Mutations in a nanobody against a Blautia GyrI-like protein

The surface this nanobody covers on its target, a GyrI-like domain-containing protein from Blautia, combines a helical face bearing hydrophobic side chains, a few strand residues and two largely polar loops. The structures are computed rather than measured, so every effect on binding is a prediction.

Target sequence: MTAERRIVPLCFGPGWPEVPQAWGWHVRIIYLPPATIAASHYIGDDPELHANALIDNFVKERALEKVKPDLRCFGFNHPNPVDETGYHGYEAWVTIPADLEIPAPLEKKQFNGGLYAAHMISFGSFNEWDAFLEWIMKNKKYEFAGDLQDQEHMCGLMEEHLNFYNHIAHDVDLDHLQLDLLMPIRERKDNQNRDVGGG

Starting nanobody: QVQLVESGGGLVQPGGRLRLSCAASGFTSIPFFMQWYRQSPGTERELVAAILSYGDRTDYGDSVKGRFTISRDNAKTTVYLEMNSLKPEDTATYYCSARSVHRAYWGRGTQVTVSS

The two are predicted to dock like this:
Amino acid sequence: MTAERRIVPLCFGPGWPEVPQAWGWHVRIIYLPPATIAASHYIGDDPELHANALIDNFVKERALEKVKPDLRCFGFNHPNPVDETGYHGYEAWVTIPADLEIPAPLEKKQFNGGLYAAHMISFGSFNEWDAFLEWIMKNKKYEFAGDLQDQEHMCGLMEEHLNFYNHIAHDVDLDHLQLDLLMPIRERKDNQNRDVGGG
Amino acid sequence: QVQLVESGGGLVQPGGRLRLSCAASGFTSIPFFMQWYRQSPGTERELVAAILSYGDRTDYGDSVKGRFTISRDNAKTTVYLEMNSLKPEDTATYYCSARSVHRAYWGRGTQVTVSS
């Protein structure tokens, strides 16, 4: 009952029901371009609910899709939970035109973009982070490229809410919500001269 | 269930060396990040060093670069902080931290005192 009332998406949250994986397990290599973003940050109970509500209201009130039709929405824990209570922080982003004035308490920030590994999940399948992190650790071509000192922003680990605008505009069922799990990556430096005959 | 237990702290003279250990247990999968933090009375916790659980990627706070080395044991559950050329300003409680995407975990800390 109480867990069913929590509005998603809850990234990194314990307690979500297991959702059978109906899709093949895939990782894509994508480039995220630099972007100006409006950020909403909340620390407390249900921080995803509060942070996302501010973003949703901003998008709707400004008709942001009319001035930024390619808008994208991201999120991450800031900070992570430290106990079983679930008390933590969450930061939600929406991309905006660089010159758009935004209202308090939203903050305008710059996202530098870069190369990412992306793994799509259905909403609720957040346990797939564990396999995704194992994948990058065993990957022979790519390695994790997040800033190890940037703990407040999960060292660059985040999620994207796919089809974000249409979901908020049409009250789409959570069972149909899809997310990309995202990690910053780079090519490994162990690419040596591949002409093994030229010893 | 999950535990991080620091050890190796103590009293040492300036210019001395210490090796801190962090034994991790109770994880169902290896945490992605392992870190050392420190805190002196009246200050905020400061990141000292970080290491990825599988790779050679490390990073250090500016005040300890070149003097401290973070490493891990391939026995899979222990992280070390090798501390050389210790200074009085390194006096602090040192905390081990482990992070999964779902939660951050902290040890109880170990005291390092560098007497001047």
């Amino acid at each position: 009952m109480t867990a069913e009332r929590r509005i998603v998406p809850l990234c990194f949250g314990p307690g979500w029901p297991e959702v059978p994986q109906a899709w093949g397990w895939h990782v894509r290599i994508i480039y995220l371009p630099p972007a100006t973003i409006a950020a909403s940050h909340y620390i407390g109970d249900d921080p995803e609910l509060h942070a996302n509500a501010l973003i949703d209201n901003f998008v709707k009130e400004r008709a942001l899709e009319k001035v930024k039709p390619d808008l994208r929405c991201f999120g991450f824990n800031h900070p992570n939970p430290v106990d079983e209570t679930g008390y933590h922080g969450y930061e939600a982003w929406v991309t905006i035109p660089a010159d758009l004035e935004i209202p308090a308490p939203l903050e305008k920030k710059q996202f530098n973009g870069g190369l990412y590994a992306a793994h799509m999940i259905s909403f609720g399948s957040f346990n797939e982070w564990d396999a995704f992190l194992e994948w990058i650790m065993k990957n022979k071509k790519y390695e994790f490229a997040g800033d190890l000192q940037d703990q407040e922003h999960m060292c660059g680990l985040m999620e994207e809410h796919l089809n974000f605008y249409n979901h908020i505009a049409h009250d789409v069922d959570l069972d149909h919500l899809q997310l990309d799990l995202l990690m910053p990556i780079r090519e490994r430096k162990d690419n040596q001269n591949r002409d093994v005959g030229g010893g | 269930q999950v535990q991080l237990v620091e050890s190796g702290g103590g009293l040492v003279q300036p210019g001395g060396r210490l090796r801190l250990s962090c034994a991790a247990s109770g994880f169902t999968s290896i945490p992605f990040f392992m870190q050392w933090y420190r805190q002196s009375p009246g200050t905020e916790r400061e990141l000292v060093a970080a290491i990825l659980s599988y790779g050679d990627r490390t990073d250090y706070g500016d005040s300890v670069k070149g003097r401290f080395t973070i490493s891990r044991d391939n026995a899979k559950t222990t992280v070390y902080l090798e501390m050389n050329s210790l200074k009085p300003e390194d006096t602090a409680t040192y905390y081990c931290s482990a992070r999964s995407v779902h939660r951050a975990y902290w040890g109880r800390g170990t005291q390092v005192t560098v007497s001047s």

Residues are numbered sequentially along each chain, not by an antibody scheme. All mutations are in the binder, and each variant is made from and compared with the best design so far.

1. F32V reduces predicted binding. In CDR1, F32 rests against a hydrophobic cluster of target L133, I136, M137 and F144, of which valine reaches only L133. The smaller side chain probably leaves much of this patch uncovered, and the starting design is kept.

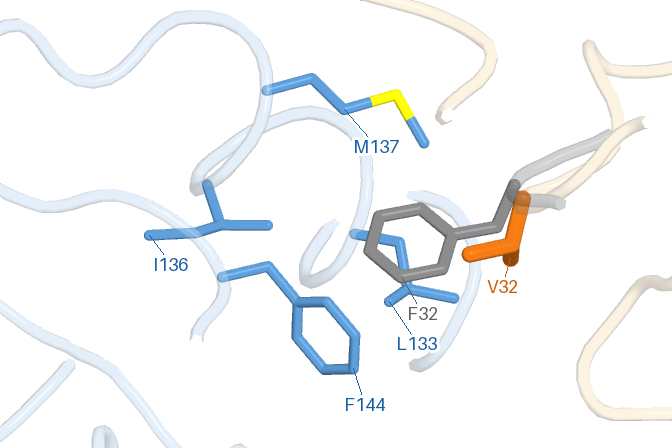
F32V beside target L133, I136, M137 and F144, with the old side chain gray, the new one orange and target residues blue. Only one of the repeated predictions is pictured each time, with dashes for its possible hydrogen bonds; the discussion ignores those that don't recur across predictions.

2. S29N gives a poorer predicted binder and is dropped. Serine in CDR1 only grazes target D130, whereas asparagine lies against it and forms a hydrogen bond. Nearby packing also changes: binder F32 trades target I136 for L157, and binder F33 trades target L157 for Q151. That rearrangement may offset the new bond, but the cause is unclear.

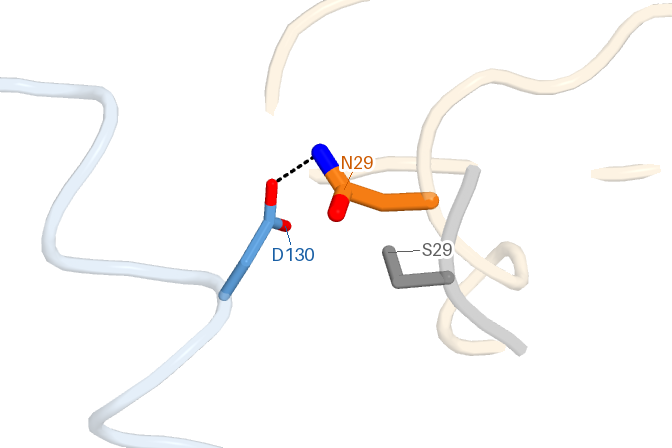
S29N next to target D130.

3. F32I is computed to be unfavorable. Like valine, isoleucine keeps only target L133 from the cluster, and binder F33 also loses target L157. Hydrophobicity alone seems insufficient here, since neither branched side chain matches the reach of the aromatic ring. F32 stays.

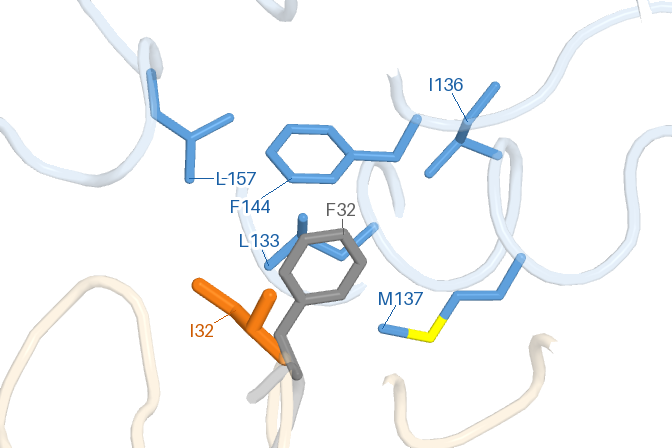
F32I with target L133, I136, M137, F144 and L157.

4. R99G leaves predicted binding about unchanged and is not carried forward. Arginine in CDR3 contacts and hydrogen-bonds to target Q151, while glycine makes no lasting contact. Elsewhere, binder H102 gains a hydrogen bond to target D130, and binder D59 loses one to target Q149. Arginine apparently contributes little on balance.

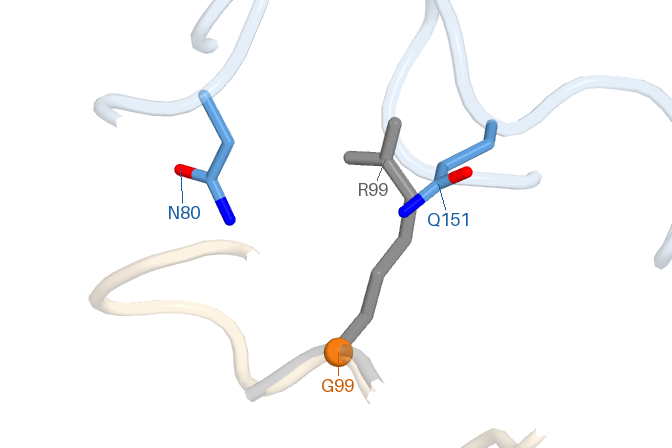
R99G near target N80 and Q151.

5. With L52V/A104M, the nanobody is expected to be a weaker binder, and neither mutation is kept. In CDR2, valine retains leucine's contact with target L148 but loses F144. In CDR3, methionine simply preserves alanine's backbone hydrogen bond with target P81. Thinner hydrophobic packing is a plausible cause, although the two mutations cannot be judged separately.

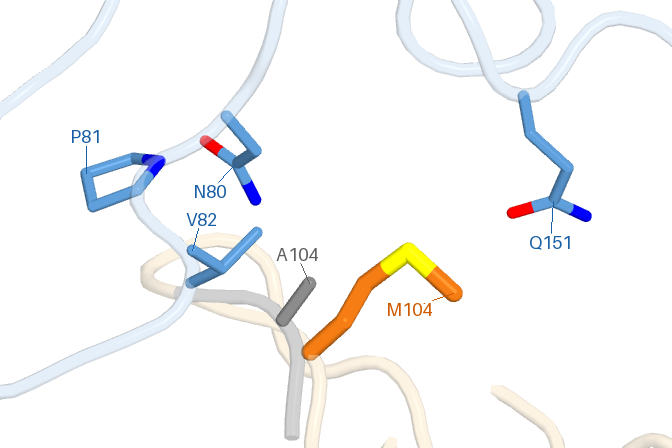
A104M with target N80, P81, V82 and Q151.

6. R57Y is far less likely to bind, by the model, and is discarded. Arginine in CDR2 hydrogen-bonds to the backbone of target F144 and G146 and lies along L148, despite the nearby positive charge of target R186. The tyrosine variant cannot be placed reliably on the target. Arginine's long reach and multiple hydrogen-bond donors probably anchor CDR2 in a way tyrosine cannot.

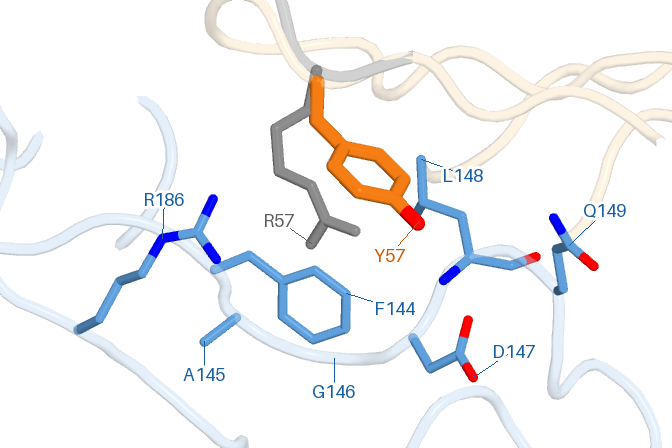
R57Y laid onto the earlier design's pose, with target F144 through Q149 and R186.

7. R99F improves predicted binding and becomes the best design so far. Phenylalanine gives up the hydrogen bond to target Q151 but still touches that residue, and adds target M154 and L157. Binder V101 also gains target L133, while binder F33 loses target F144 and L157. Since removing arginine made little difference, the benefit likely comes from the ring's hydrophobic packing.

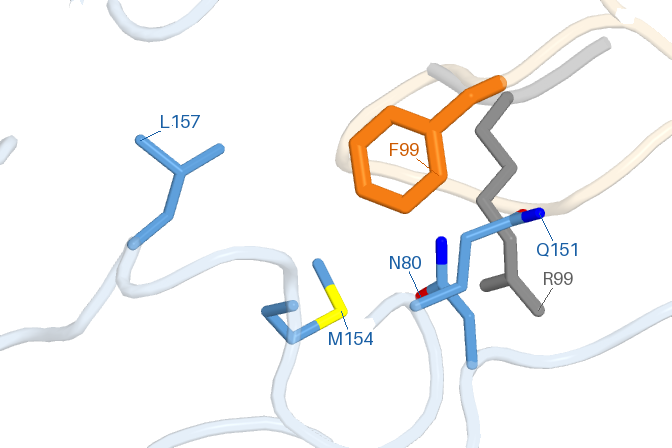
R99F among target N80, Q151, M154 and L157.

8. L52D sharply reduces predicted binding, so leucine is retained. L52 sits against target L148, whereas the aspartate variant has no dependable modeled pose. Burying a carboxylate against this nonpolar side chain would probably strip it of water without offering a polar partner.

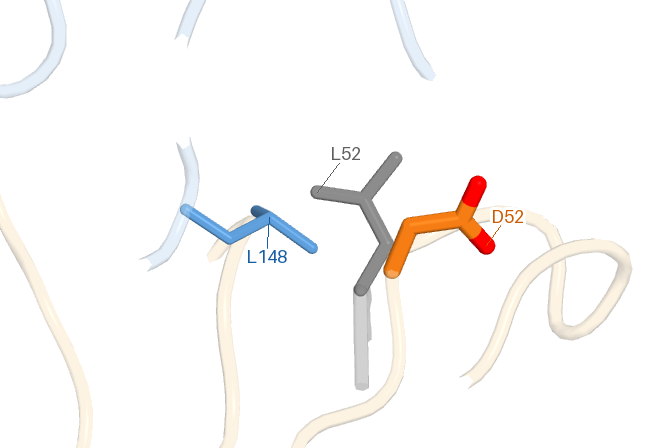
L52D beside target L148.

9. V101P/H102L is computed to be favorable, and both CDR3 mutations join R99F. Proline keeps valine's contacts with target W129 and L133, exchanges M154 for L157, and adds a backbone hydrogen bond to target N77. Leucine replaces histidine's hydrogen bond to target D130 with packing against target F126. A stiffer, more hydrophobic loop may suit this face, but this variant cannot divide the credit.

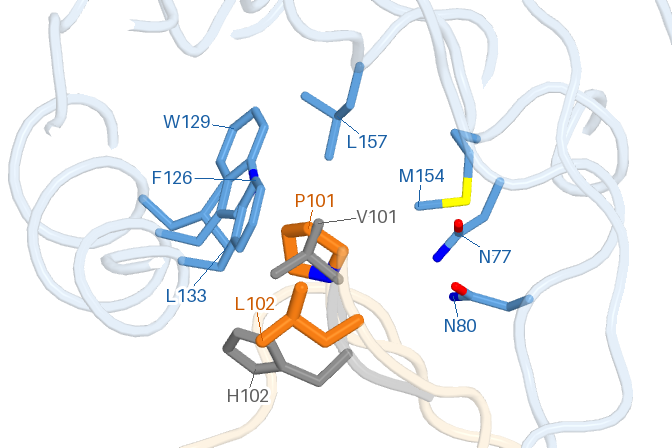
V101P/H102L with target N77, F126, W129, L133, M154 and L157.

10. L52I/P101V makes a poorer predicted binder and is set aside. Isoleucine holds target F144 but loses L148. Valine keeps target W129 and L133 and swaps L157 for M154, and its backbone bonds to target N80 instead of N77. Either mutation could be responsible.

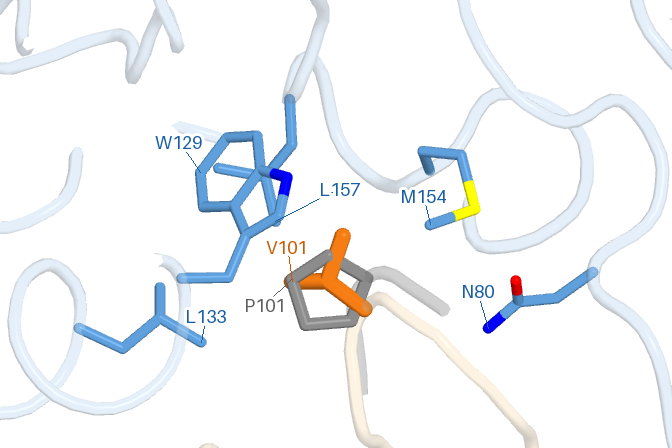
P101V from the double mutation, with target N80, W129, L133, M154 and L157.

11. P101V alone reduces predicted binding. Again the backbone hydrogen bond moves from target N77 to N80, and packing moves from L157 to M154. This isolates a benefit of proline alongside binder L102, perhaps because its ring holds the loop in a suitable shape. P101 stays, and the separate effect of L52I remains unknown.

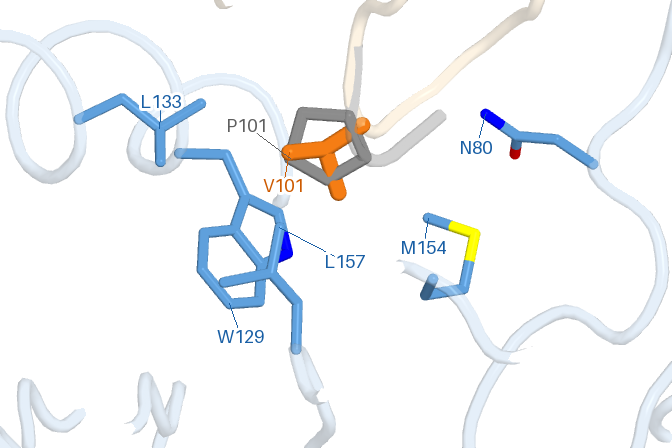
P101V with target N80, W129, L133, M154 and L157.

12. P101L is expected to give a much weaker binder and is not adopted. The nanobody shifts on the target, and leucine touches target D130 in place of proline's partners N77, W129, L133 and L157. Binder Y37 and D59 also lose hydrogen bonds to target Q151 and Q149, respectively. Leucine is probably too long for a site that accommodates proline and, less well, valine.

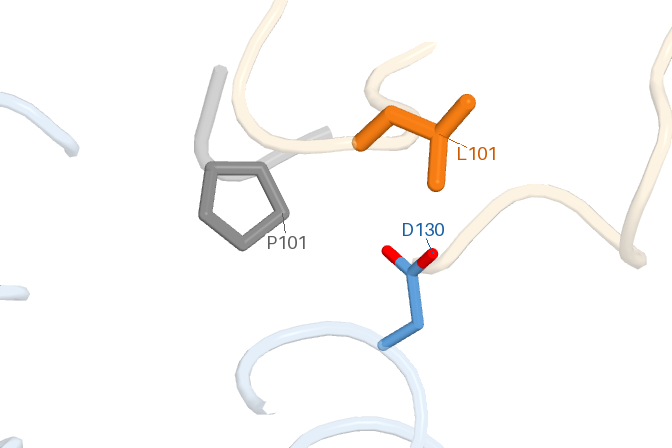
P101L near target D130, with the old binder laid onto the new pose.

13. A104T is more likely to bind, by the model, and is carried forward. Threonine preserves the backbone-to-backbone hydrogen bond with target P81 and adds a hydrogen bond to target N80. Binder F33 also gains contact with target Q151. Engaging N80 plausibly secures the end of CDR3 against this target loop.

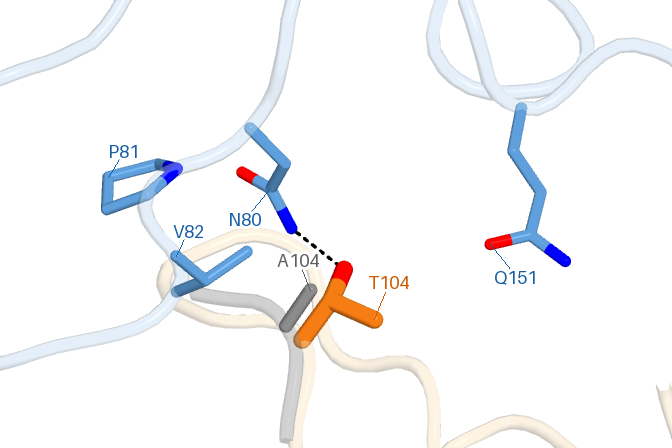
A104T beside target N80, P81, V82 and Q151.

14. After T58A, predicted binding is essentially unchanged. Neither side chain at this CDR2 position makes a persistent target contact, which likely explains the indifference, although binder L52 picks up target M137. Threonine is kept.

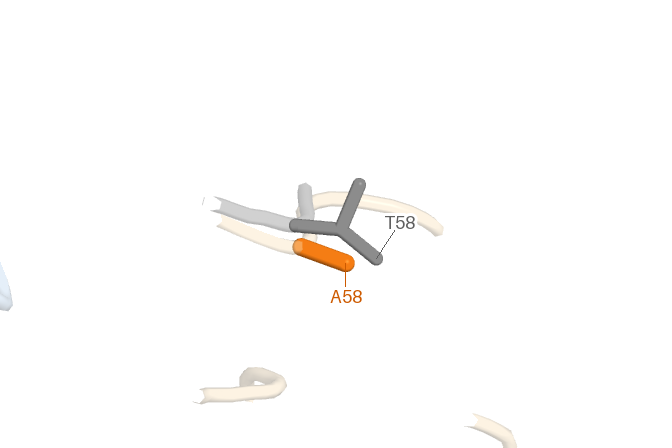
T58A, with no target residue close enough to be drawn.

15. T104M is computed to be roughly neutral, so T104 remains. Methionine keeps the backbone bond with target P81 and leans against target N80 instead of hydrogen-bonding to it, while binder R103 loses target V82. Contact with N80 may matter more than its chemical type. Methionine made no such contact in variant 5.

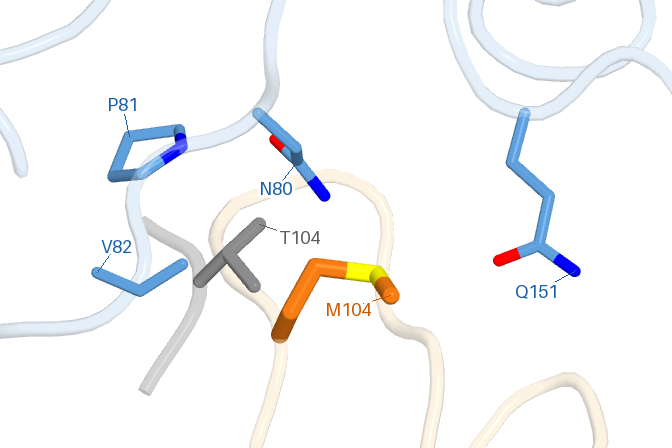
T104M beside target N80, P81, V82 and Q151.

16. D59K/R103N lowers predicted binding, and neither mutation is retained. In CDR2, lysine keeps the contact with target L148 and removes aspartate's like-charge pairing with target D147, but forms no salt bridge. In CDR3, asparagine touches target P81, giving up arginine's salt bridge to target E84 and its packing against V82 and D83. Binder Y60 also loses its backbone bond to target Q149. The lost arginine contacts may outweigh any relief of repulsion, though neither mutation is tested alone.

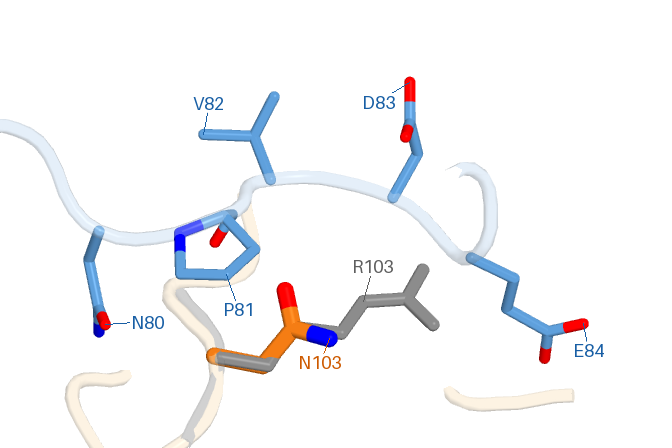
R103N along target N80, P81, V82, D83 and E84.

The best design overall is variant 13, which carries R99F/V101P/H102L/A104T, all in CDR3. It is a far better predicted binder than the starting nanobody, and its interface is modeled with confidence.

Final nanobody: QVQLVESGGGLVQPGGRLRLSCAASGFTSIPFFMQWYRQSPGTERELVAAILSYGDRTDYGDSVKGRFTISRDNAKTTVYLEMNSLKPEDTATYYCSAFSPLRTYWGRGTQVTVSS

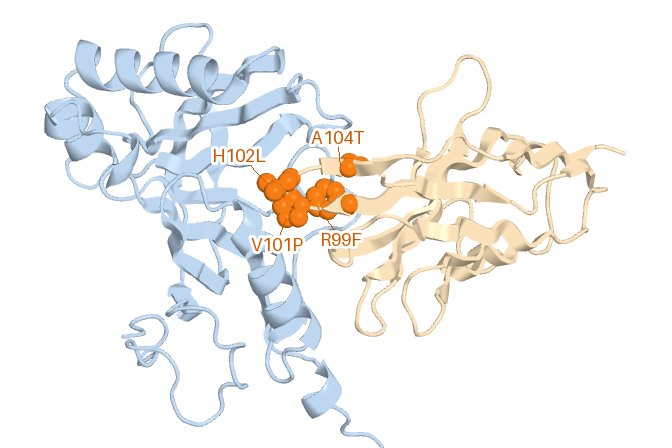
The final complex, with the target pale blue, the binder pale orange and the side chains that differ from the start as orange spheres.

On this target, the predictions favor closely fitted hydrophobic side chains flanked by polar anchors. The binder does best with an aromatic ring at 32 over target L133, M137 and F144, another at 99 against target Q151 and M154, and leucine at 52 against target L148. Proline at 101 suits target W129, L133 and L157, accompanied by leucine at 102 on target F126, whose separate contribution is untested.

Around this core, the predictions favor arginine at 57 for the backbone of target F144 and G146, and a side chain at 104 that reaches target N80, whether threonine or methionine. Arginine at 103 opposite target E84 is probably worth keeping too. They disfavor valine or isoleucine at 32, asparagine at 29 and, most strongly, aspartate at 52, tyrosine at 57 and leucine at 101.